# Reading an antibody interface, one variant at a time

The target is an HTH hxlR-type domain-containing protein from Pseudomonadota: MPCAADRLLRKLWGQWKTHVIYVLGEQQACRFGVLRRRIAGISPKVLTTRLRELEADGLVWREQENSIPPKVTYGLTKAGRAVHAVLKDIEQIDL

The starting antibody Fv, numbered sequentially along each chain: VH: EVQLVQSGAEVKKPGASVKVSCKASGYTNDNQDWYWVRQAPGQGLEWIGEILQALGITNFNEKFKSRATLTVDTSTSTAYLELSSLRSEDTAVYYCARDPVTYYWGQGTLVTVSS VL: DIQMTQSPSSLSASVGDRVTITCKASQNIENYLAWFQQKPGKAPKGLIYSATILRSGVPSRFSGSGSGTDFTLTISSLQPEDFATYYCQQDEDTPDTFGQGTKVEIK

The predicted pose of the binder on its target:
């Protein structure tokens, strides 16, 4: 049986997932375009897939505005903010 | 369309327990957080606690920690708040909410505690 | 616990007035601040999240400002349907806490 840490790390697998969590943690909520500009090298298709995965895992929420054109905002759930705090601690480890 | 539907009003005697349900529909996945808030008659909003479902973590307002239980049945997309050892000051409307909290609230469940 | 203090507790205003409600946090909550409107007998309705971001479907006469400890909800031109009680809420730290509410009455 995977331990609790392994289960968390599996939710974070996939290129760019931790970058998305990091940007949303620092910006608190932002539009798709902001995320794309903040994550150098990510394609729109990959970003869309990573956001969908993070939403399915309960780490990101998504809200679409009924405007023309439609605007979509993303943010961290409280669970996602807890994961962001762990990632900040990992960043402090000098390897 | 996301919808949160709560169980009906309850009348309880002091010392009893109550269990309020909140059924979610319209989510494409069911790993989002759950929140519980109450409002006594003529009073403001008071946060009771939360389930961070993705992490399996439950947090409570210290005021309720010894008497409250939060659970989720994932097969029915239904969350439950159970509050034991009821007192008259527990008379309130109980709300569930889900992420993003500003967007999805249940209709509320009135719980009345009286002799 | 982070205390949220709203001012005023109540106010009376006329249709068309500019209304300002303030909310002060007892410590820095960055912009983890939401504003809610609640009408009698109804669940709260979200207006603003992240201190300044207007929820979809909320009229543009509502706006939020502030960060850190001092936050403001503004209604630029009060309408009859804006009679309600308004709450701020922080969710920067557990437990989440609400302001005591501001009741807005139409003259």
């Amino acid at each position: 049986m995977p331990c609790a840490a392994d289960r968390l790390l599996r939710k974070l697998w996939g290129q760019w997932k931790t970058h998305v969590i990091y940007v949303l943690g620092e910006q608190q909520a932002c539009r798709f375009g902001v995320l794309r500009r903040r994550i150098a090298g990510i394609s729109p298709k990959v970003l869309t897939t990573r956001l969908r995965e993070l939403e399915a895992d309960g780490l990101v929420w998504r809200e679409q505005e009924n405007s023309i054109p439609p605007k979509v905002t993303y943010g961290l759930t409280k669970a996602g903010r807890a994961v962001h705090a762990v990632l900040k601690d990992i960043e402090q480890i000098d390897l | 369309e996301v919808q949160l539907v709560q169980s009906g009003a309850e009348v309880k005697k002091p010392g009893a327990s109550v269990k309020v349900s909140c059924k979610a529909s319209g989510y494409t996945n069911d790993n989002q957080d759950w929140y519980w808030v109450r409002q006594a008659p003529g009073q403001g909003l008071e946060w009771i606690g939360e389930i961070l479902q993705a992490l399996g973590i439950t947090n409570f307002n210290e005021k309720f920690k010894s008497r409250a239980t939060l659970t989720v049945d994932t097969s029915t997309s239904t969350a439950y708040l159970e509050l034991s050892s009821l007192r008259s000051e527990d008379t309130a409307v109980y709300y569930c909410a889900r992420d993003p909290v500003t967007y999805y609230w249940g209709q509320g469940t009135l719980v009345t505690v009286s002799s | 616990d982070i205390q949220m203090t709203q001012s005023p507790s109540s106010l009376s205003a006329s249709v068309g007035d500019r209304v300002t409600i303030t909310c002060k946090a007892s410590q820095n909550i960055e912009n983890y601040l939401a504003w809610f409107q609640q009408k009698p007998g109804k669940a709260p309705k979200g207006l603003i999240y992240s201190a300044t971001i207007l929820r979809s479907g909320v009229p543009s006469r509502f706006s939020g400002s502030g960060s850190g400890t001092d936050f403001t909800l503004t209604i630029s031109s009060l309408q009859p349907e804006d009679f309600a009680t308004y709450y701020c809420q922080q969710d920067e730290d557990t437990p989440d806490t609400f302001g005591q509410g501001t009741k807005v009455e139409i003259k």

All structures and binding outcomes here are predictions, with no experimental measurements behind them.

## 1. Heavy 31, 35 and 52

Q: Heavy Asn31 hydrogen-bonds to the target's Ala56 backbone and touches its Asp57. Heavy Tyr35 and Leu52 rest against target Lys78, and Leu52 also meets Ala79. What is the verdict on heavy p.Asn31Trp + p.Tyr35Trp + p.Leu52Phe: tighter, looser or the same?

A: Far looser, the prediction says. No reliable pose emerges. Three larger side chains may overcrowd the interface, though none can be singled out.

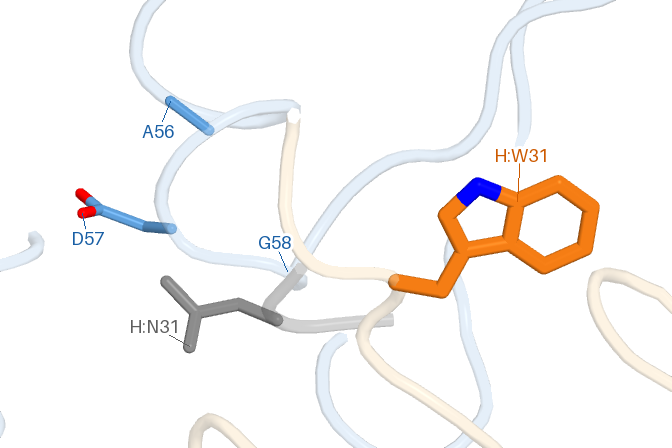
Heavy p.Asn31Trp, laid onto the earlier pose near target Ala56, Asp57 and Gly58, with the old side chain gray, the new one orange and target residues blue. Only one of the repeated predictions is pictured each time, with dashes for its possible hydrogen bonds; the text counts only contacts that most of the models share.

## 2. Light 31

Q: Light Asn31, in CDR-L1, hydrogen-bonds to Gln28 in a target loop. Is light p.Asn31Lys bad news for binding?

A: No, the predicted news is neutral. Lysine lies against Gln28 without the hydrogen bond, suggesting that this bond is dispensable.

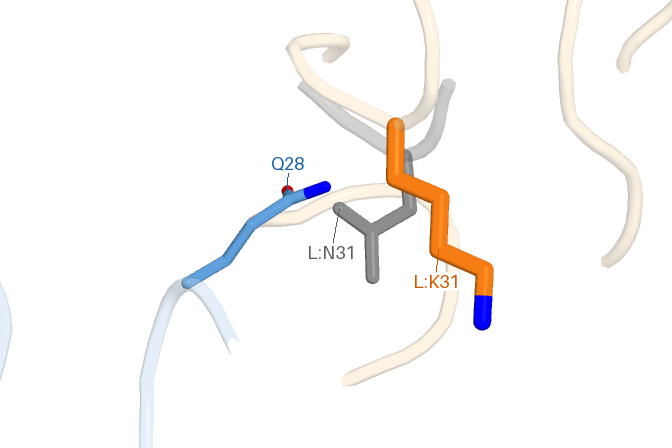
Light p.Asn31Lys beside target Gln28.

## 3. Light 91

Q: Light Asp91, in CDR-L3, touches target Lys78 and holds target Arg81 through a salt bridge and a backbone hydrogen bond. Does light p.Asp91Arg tighten or loosen binding?

A: Seemingly neither, as modelled. The salt bridge and Lys78 contact go, but the backbone bond survives. That bond needs no particular side chain, which may explain why even a charge reversal is tolerated.

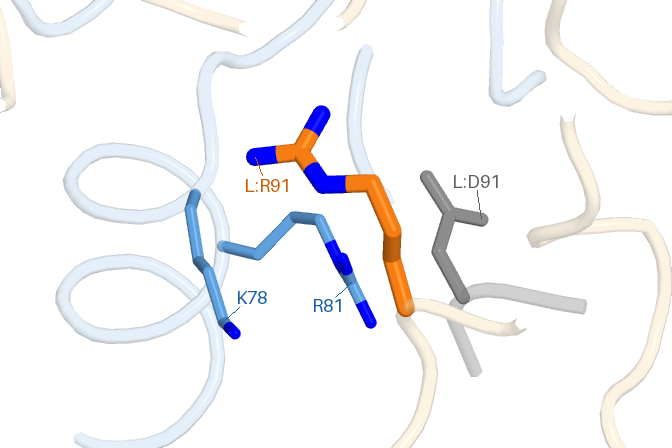
Light p.Asp91Arg beside target Lys78 and Arg81.

## 4. Heavy 33 and 35, light 91

Q: Heavy Asp33 hydrogen-bonds to the backbone of target Lys78 and Ala79, while heavy Tyr35 and light Asp91 both touch Lys78. Would heavy p.Asp33Trp + p.Tyr35Glu + light p.Asp91Gln help or hurt?

A: They hurt predicted binding badly, leaving no dependable pose. Tryptophan may be too bulky so near the target's helix backbone, but its effect cannot be separated from the others.

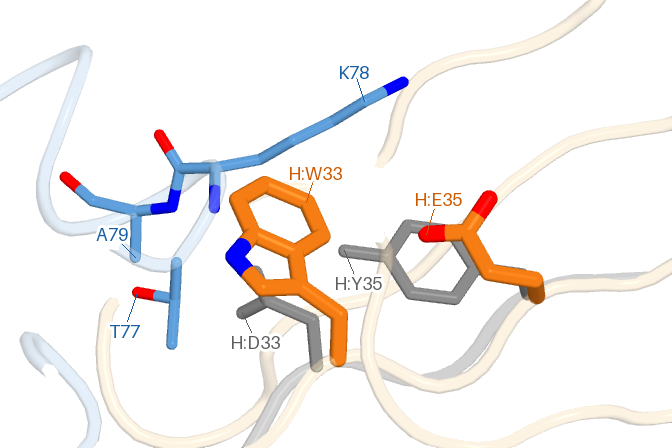
Heavy p.Asp33Trp + p.Tyr35Glu, laid onto the earlier pose near target Thr77, Lys78 and Ala79.

## 5. Heavy 35, light 49 and 91

Q: Heavy Tyr35 touches target Lys78, light framework Tyr49 touches target Trp61, and light Asp91 meets target Lys78 and Arg81. Would one expect heavy p.Tyr35Ser + light p.Tyr49Trp + p.Asp91Ser to bind less well than the best design so far?

A: No, comparable binding is expected. Heavy Ser35 and light Trp49 make no lasting contact, while light Ser91 keeps the backbone bond to Arg81. Again the salt bridge looks optional.

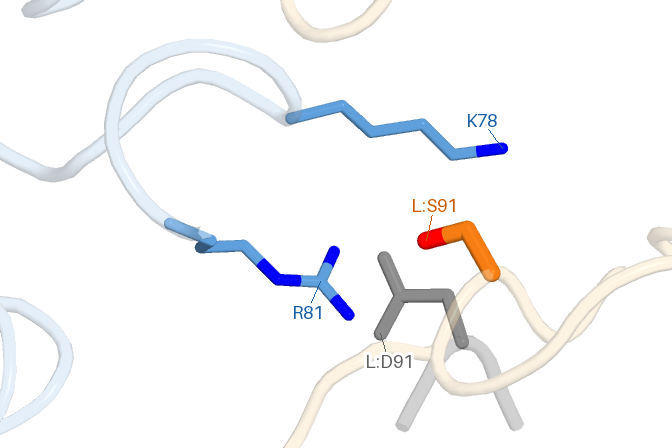
Light p.Asp91Ser beside target Lys78 and Arg81.

## 6. Heavy 52

Q: Heavy Leu52, in CDR-H2, sits against Lys78 and Ala79 of a target helix. Is heavy p.Leu52Phe tighter, looser or the same?

A: Looser, by prediction. Phenylalanine keeps both contacts and heavy Leu55 reaches target Val83, but light Ser56 loses target Glu65 and light Asp91 loses Lys78. The larger ring may nudge the antibody out of its fit.

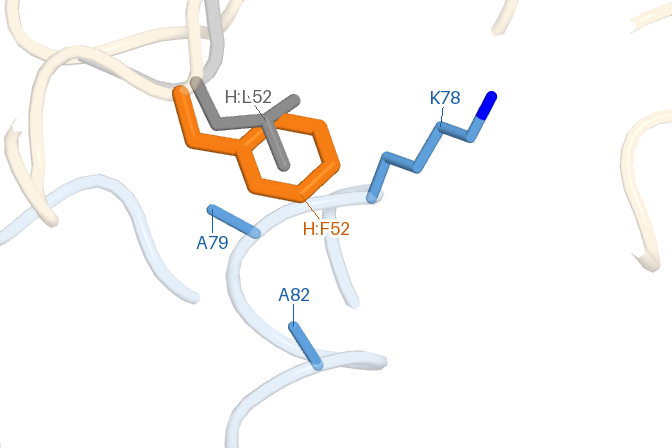
Heavy p.Leu52Phe beside target Lys78, Ala79 and Ala82.

## 7. Heavy 55, light 30 and 32

Q: Heavy Leu55 touches target Ala79. Light Glu30 grazes target Gln28, and light Tyr32 lies against both Gln28 and target Arg81. Is heavy p.Leu55Ile + light p.Glu30His + p.Tyr32Val bad news?

A: Yes, predicted binding suffers, and the pose becomes uncertain. Valine is probably too short to span the two residues that tyrosine touches, though any of the three mutations could contribute.

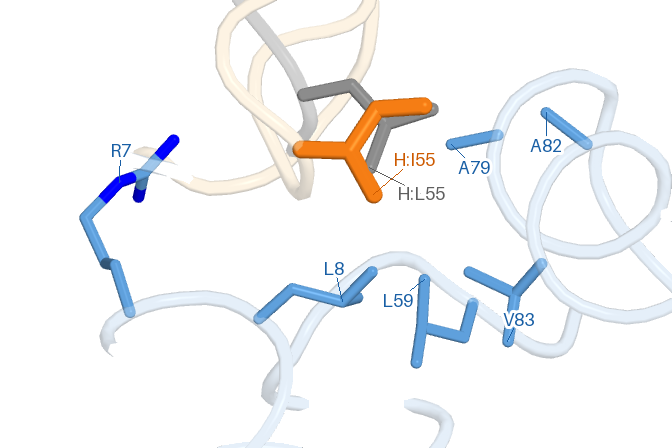
Heavy p.Leu55Ile with target Leu59, Ala79, Ala82 and Val83.

## 8. Heavy 33 and 100, light 30

Q: Heavy Asp33 bonds to the target backbone at Lys78 and Ala79, heavy Pro100 rests on target Trp61, and light Glu30 brushes target Gln28. Do heavy p.Asp33Asn + p.Pro100Gly + light p.Glu30Asp tighten or loosen binding?

A: Apparently neither, in the prediction. Heavy Asn33 bonds to the target's Gly58 backbone instead, heavy Gly100 only skims Trp61, and light Asp30 stays marginal. New polar contacts, including heavy Asn31 to target Lys11, may offset the losses.

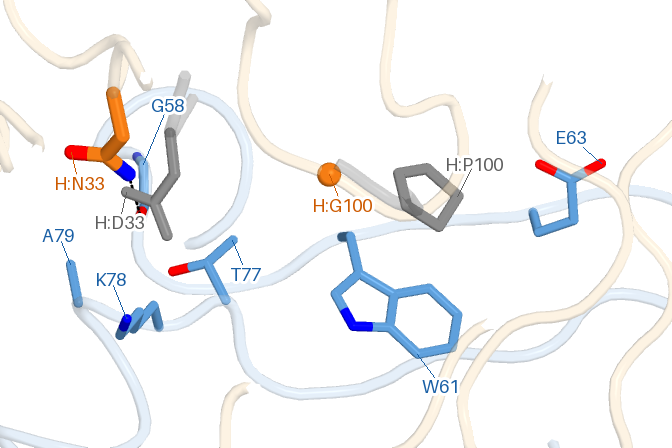
Heavy p.Asp33Asn + p.Pro100Gly with target Gly58, Trp61, Lys78 and Ala79.

## 9. Light 56

Q: Light Ser56, in CDR-L2, touches Glu65 in a target loop. Would light p.Ser56Asp help or hurt?

A: Neither, really, as computed. Aspartate gains a hydrogen bond to the target's Asn66 backbone but puts negative charge beside Glu65. The two effects plausibly cancel.

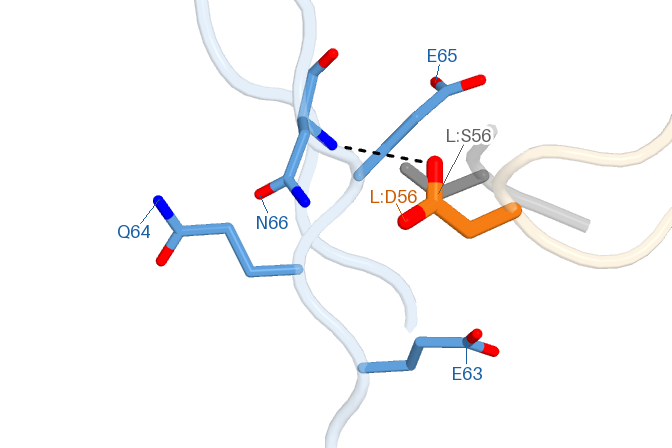
Light p.Ser56Asp beside target Glu65 and Asn66.

## 10. Light 31

Q: Light Asn31 still hydrogen-bonds to target Gln28. Would one expect weaker binding from light p.Asn31Arg?

A: No, similar binding is expected. Arginine lies along Gln28 and bonds to the target's Gln27 backbone. Together with the lysine variant, this suggests room for long polar side chains but little reward.

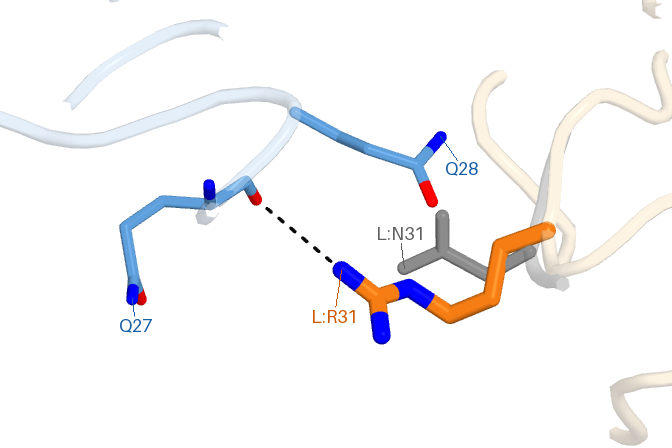
Light p.Asn31Arg beside target Gln27 and Gln28.

## 11. Heavy 29, 54 and 104

Q: Heavy Asn29 touches target Ala56, heavy Ala54 touches target Gly58, and heavy Tyr104 just reaches target Glu63. What is the verdict on heavy p.Asn29Ser + p.Ala54Leu + p.Tyr104Leu?

A: Predicted binding is looser. Heavy Ser29 bonds to the Ala56 backbone, heavy Leu104 makes no stable contact, and heavy Leu54 reaches target Lys11, Asp57 and Leu59. Meanwhile, heavy Asp33 and Leu52 both lose target Ala79. Added bulk at position 54 may displace them, though it is not tested alone.

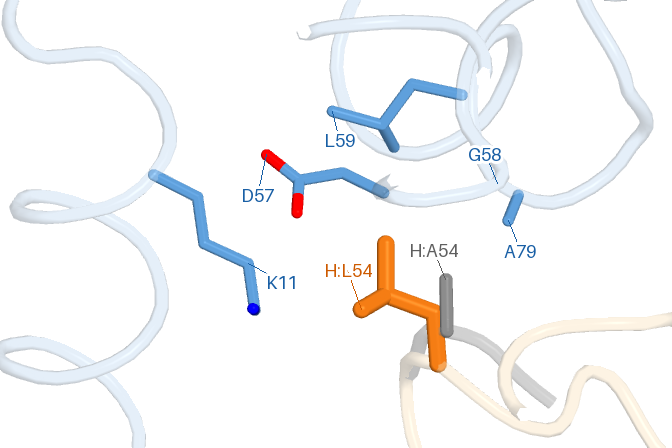
Heavy p.Ala54Leu with target Lys11, Asp57, Gly58 and Leu59.

## 12. Heavy 101

Q: Heavy Val101, in CDR-H3, has no consistent contact with the target. Is heavy p.Val101Asn bad news?

A: No, good news: predicted binding rises, and this becomes the best design so far. Asparagine settles against Trp61 on a target strand. Light Glu30 and Ile53 gain contact with target Gln28 and Glu63 respectively, although heavy Asp33 loses its bonds to the target backbone. An amide may suit this mixed aromatic and polar surface better than valine does.

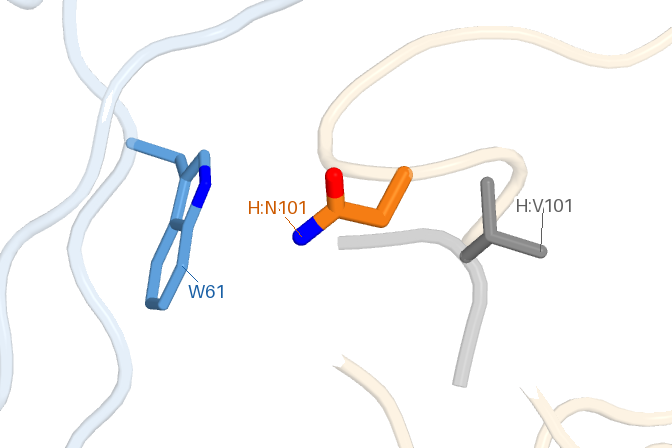
Heavy p.Val101Asn beside target Trp61.

## 13. Heavy 56 and 103, light 30

Q: In the design carrying heavy Asn101, heavy Gly56 makes no regular contact, heavy Tyr103 grazes target Glu63, and light Glu30 touches target Gln28. Do heavy p.Gly56Arg + p.Tyr103Arg + light p.Glu30Lys tighten or loosen binding?

A: They tighten it, by the look of the prediction, and all three are carried forward. Heavy Arg103 forms a salt bridge with Glu63, light Lys30 keeps the Gln28 contact, and heavy Arg56 lies against target Arg7 despite their like charges. The salt bridge is the likeliest benefit, but no variant isolates it.

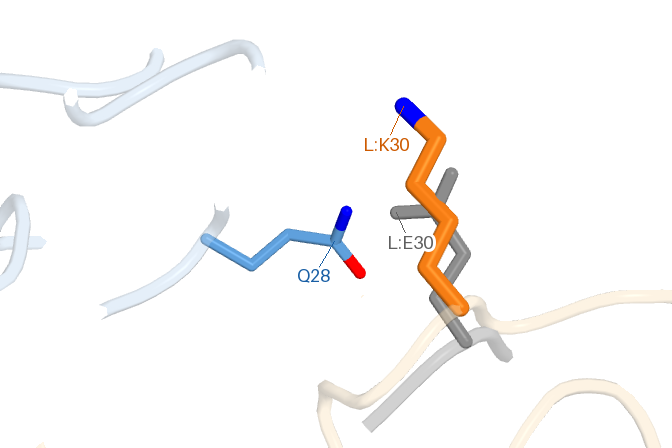
Light p.Glu30Lys beside target Gln28.

## 14. Heavy 55, light 32 and 54

Q: Heavy Leu55 touches target Ala79, light Tyr32 spans target Gln28 and Arg81, and light Leu54 brushes target Glu63 and Glu65. Would heavy p.Leu55Phe + light p.Tyr32Val + p.Leu54Glu help or hurt?

A: They hurt greatly, as modelled. Heavy Phe55 meets a hydrophobic patch of target Leu8, Leu59, Ala79 and Val83, but light Val32 and Glu54 both lose touch with the target. Removing the tyrosine ring and placing an acid near two glutamates could each outweigh the extra packing.

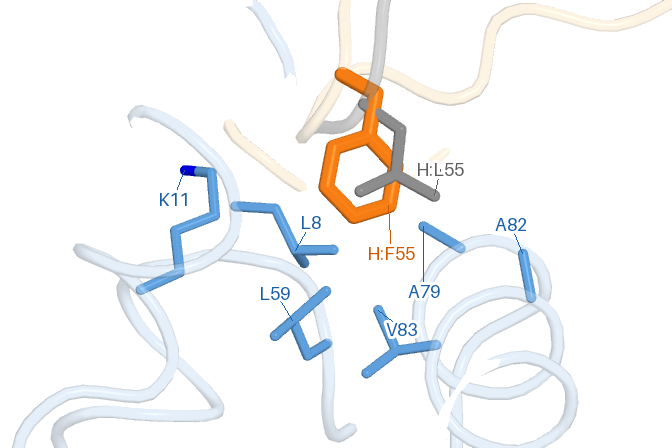
Heavy p.Leu55Phe with target Leu8, Leu59, Ala79 and Val83.

## 15. Light 30, 32 and 53

Q: Light Lys30 touches target Gln28, light Tyr32 touches target Gln28 and Arg81, and light Ile53 touches target Glu63. Would one expect light p.Lys30Gln + p.Tyr32Ile + p.Ile53His to bind less well than the best design so far?

A: Yes, weaker binding is expected. Light Gln30 loses contact, light Ile32 keeps only Arg81, and light His53 shifts to target Ala29. Light Asn31 also loses its backbone bond to Gln28, so a failing grip on that loop is a plausible cause.

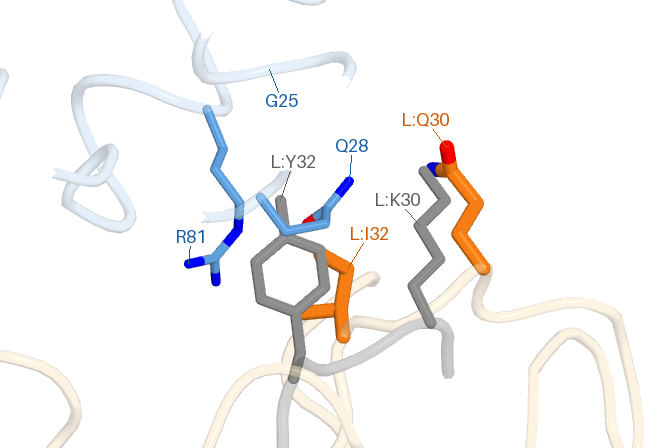
Light p.Tyr32Ile + p.Lys30Gln with target Gly25, Gln28 and Arg81.

## 16. Heavy 35

Q: Heavy Tyr35 now makes only glancing contact with target Lys78. Is heavy p.Tyr35Phe tighter, looser or the same?

A: About the same, by prediction. Phenylalanine rests against Lys78, while heavy Ala54 loses target Gly58. The tyrosine hydroxyl appears to contribute little.

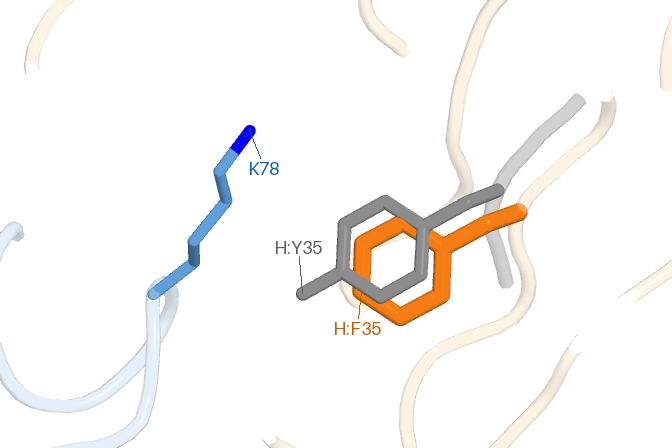
Heavy p.Tyr35Phe beside target Lys78.

## 17. Heavy 100, light 31 and 53

Q: Heavy Pro100 touches target Trp61 and Thr77, light Asn31 lies against target Gln28 and bonds to it through the backbone, and light Ile53 touches target Glu63. Is heavy p.Pro100Ala + light p.Asn31Lys + p.Ile53Leu bad news?

A: No, predicted binding improves, and all three are kept. Heavy Ala100 retains Trp61, light Lys31 retains the backbone bond, and light Leu53 moves to target Thr73. Light Arg55 gains a salt bridge with Glu63, and heavy Tyr35 returns to target Lys78. Small shifts in fit may allow these gains, but no single mutation can be credited.

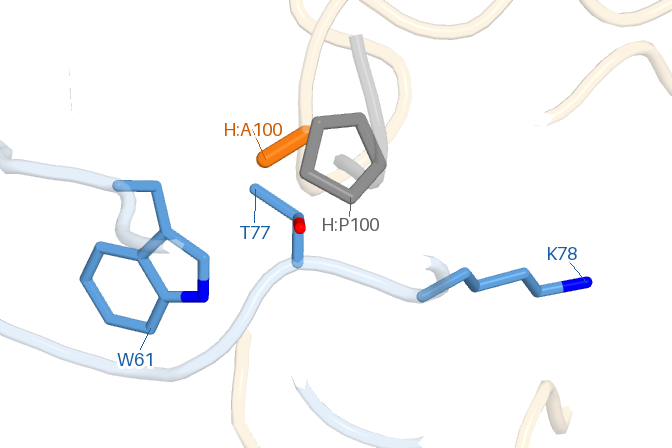
Heavy p.Pro100Ala with target Trp61, Thr77 and Lys78.

## What this target wants

The best design overall combines heavy p.Gly56Arg + p.Pro100Ala + p.Val101Asn + p.Tyr103Arg with light p.Glu30Lys + p.Asn31Lys + p.Ile53Leu. It has a confidently modelled interface and is predicted to bind far better than the start.

Its sequence: VH: EVQLVQSGAEVKKPGASVKVSCKASGYTNDNQDWYWVRQAPGQGLEWIGEILQALRITNFNEKFKSRATLTVDTSTSTAYLELSSLRSEDTAVYYCARDANTRYWGQGTLVTVSS VL: DIQMTQSPSSLSASVGDRVTITCKASQNIKKYLAWFQQKPGKAPKGLIYSATLLRSGVPSRFSGSGSGTDFTLTISSLQPEDFATYYCQQDEDTPDTFGQGTKVEIK

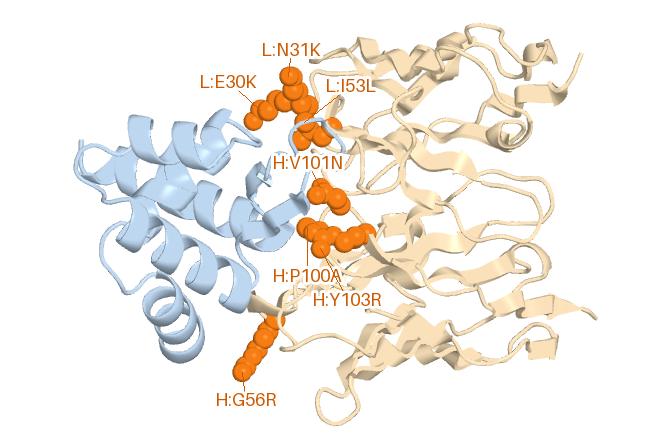
The final complex, with the target pale blue, the binder pale orange and side chains that differ from the start as orange spheres.

The predictions favor polar and positive partners for target Glu63: heavy Asn101 hydrogen-bonds to it, and heavy Arg103 and light Arg55 form salt bridges. Of the retained mutations, only heavy p.Val101Asn shows a gain on its own. Nearby, heavy Ala100 and light Tyr49 cover target Trp61.

Target Lys78 pairs with heavy Glu50 and light Asp96, whose negative charges suit it, though neither is tested by mutation. Heavy Asn29 and Asn31 bond to the target's Ala56 backbone. Light Tyr32 spans target Gln28 and Arg81, and every variant replacing it has weaker predicted binding, always alongside other mutations. Light 31 and 91 are more forgiving, perhaps because they can bond through the backbone.

Against target Gly58, Lys78 and Ala79, the predictions favor modest hydrophobic side chains: alanine at heavy 54 and leucine at heavy 52 and 55. They disfavor phenylalanine at heavy 52 and, less certainly, added bulk at heavy 31, 33 and 54, smaller side chains at light 32, and an acid at light 54.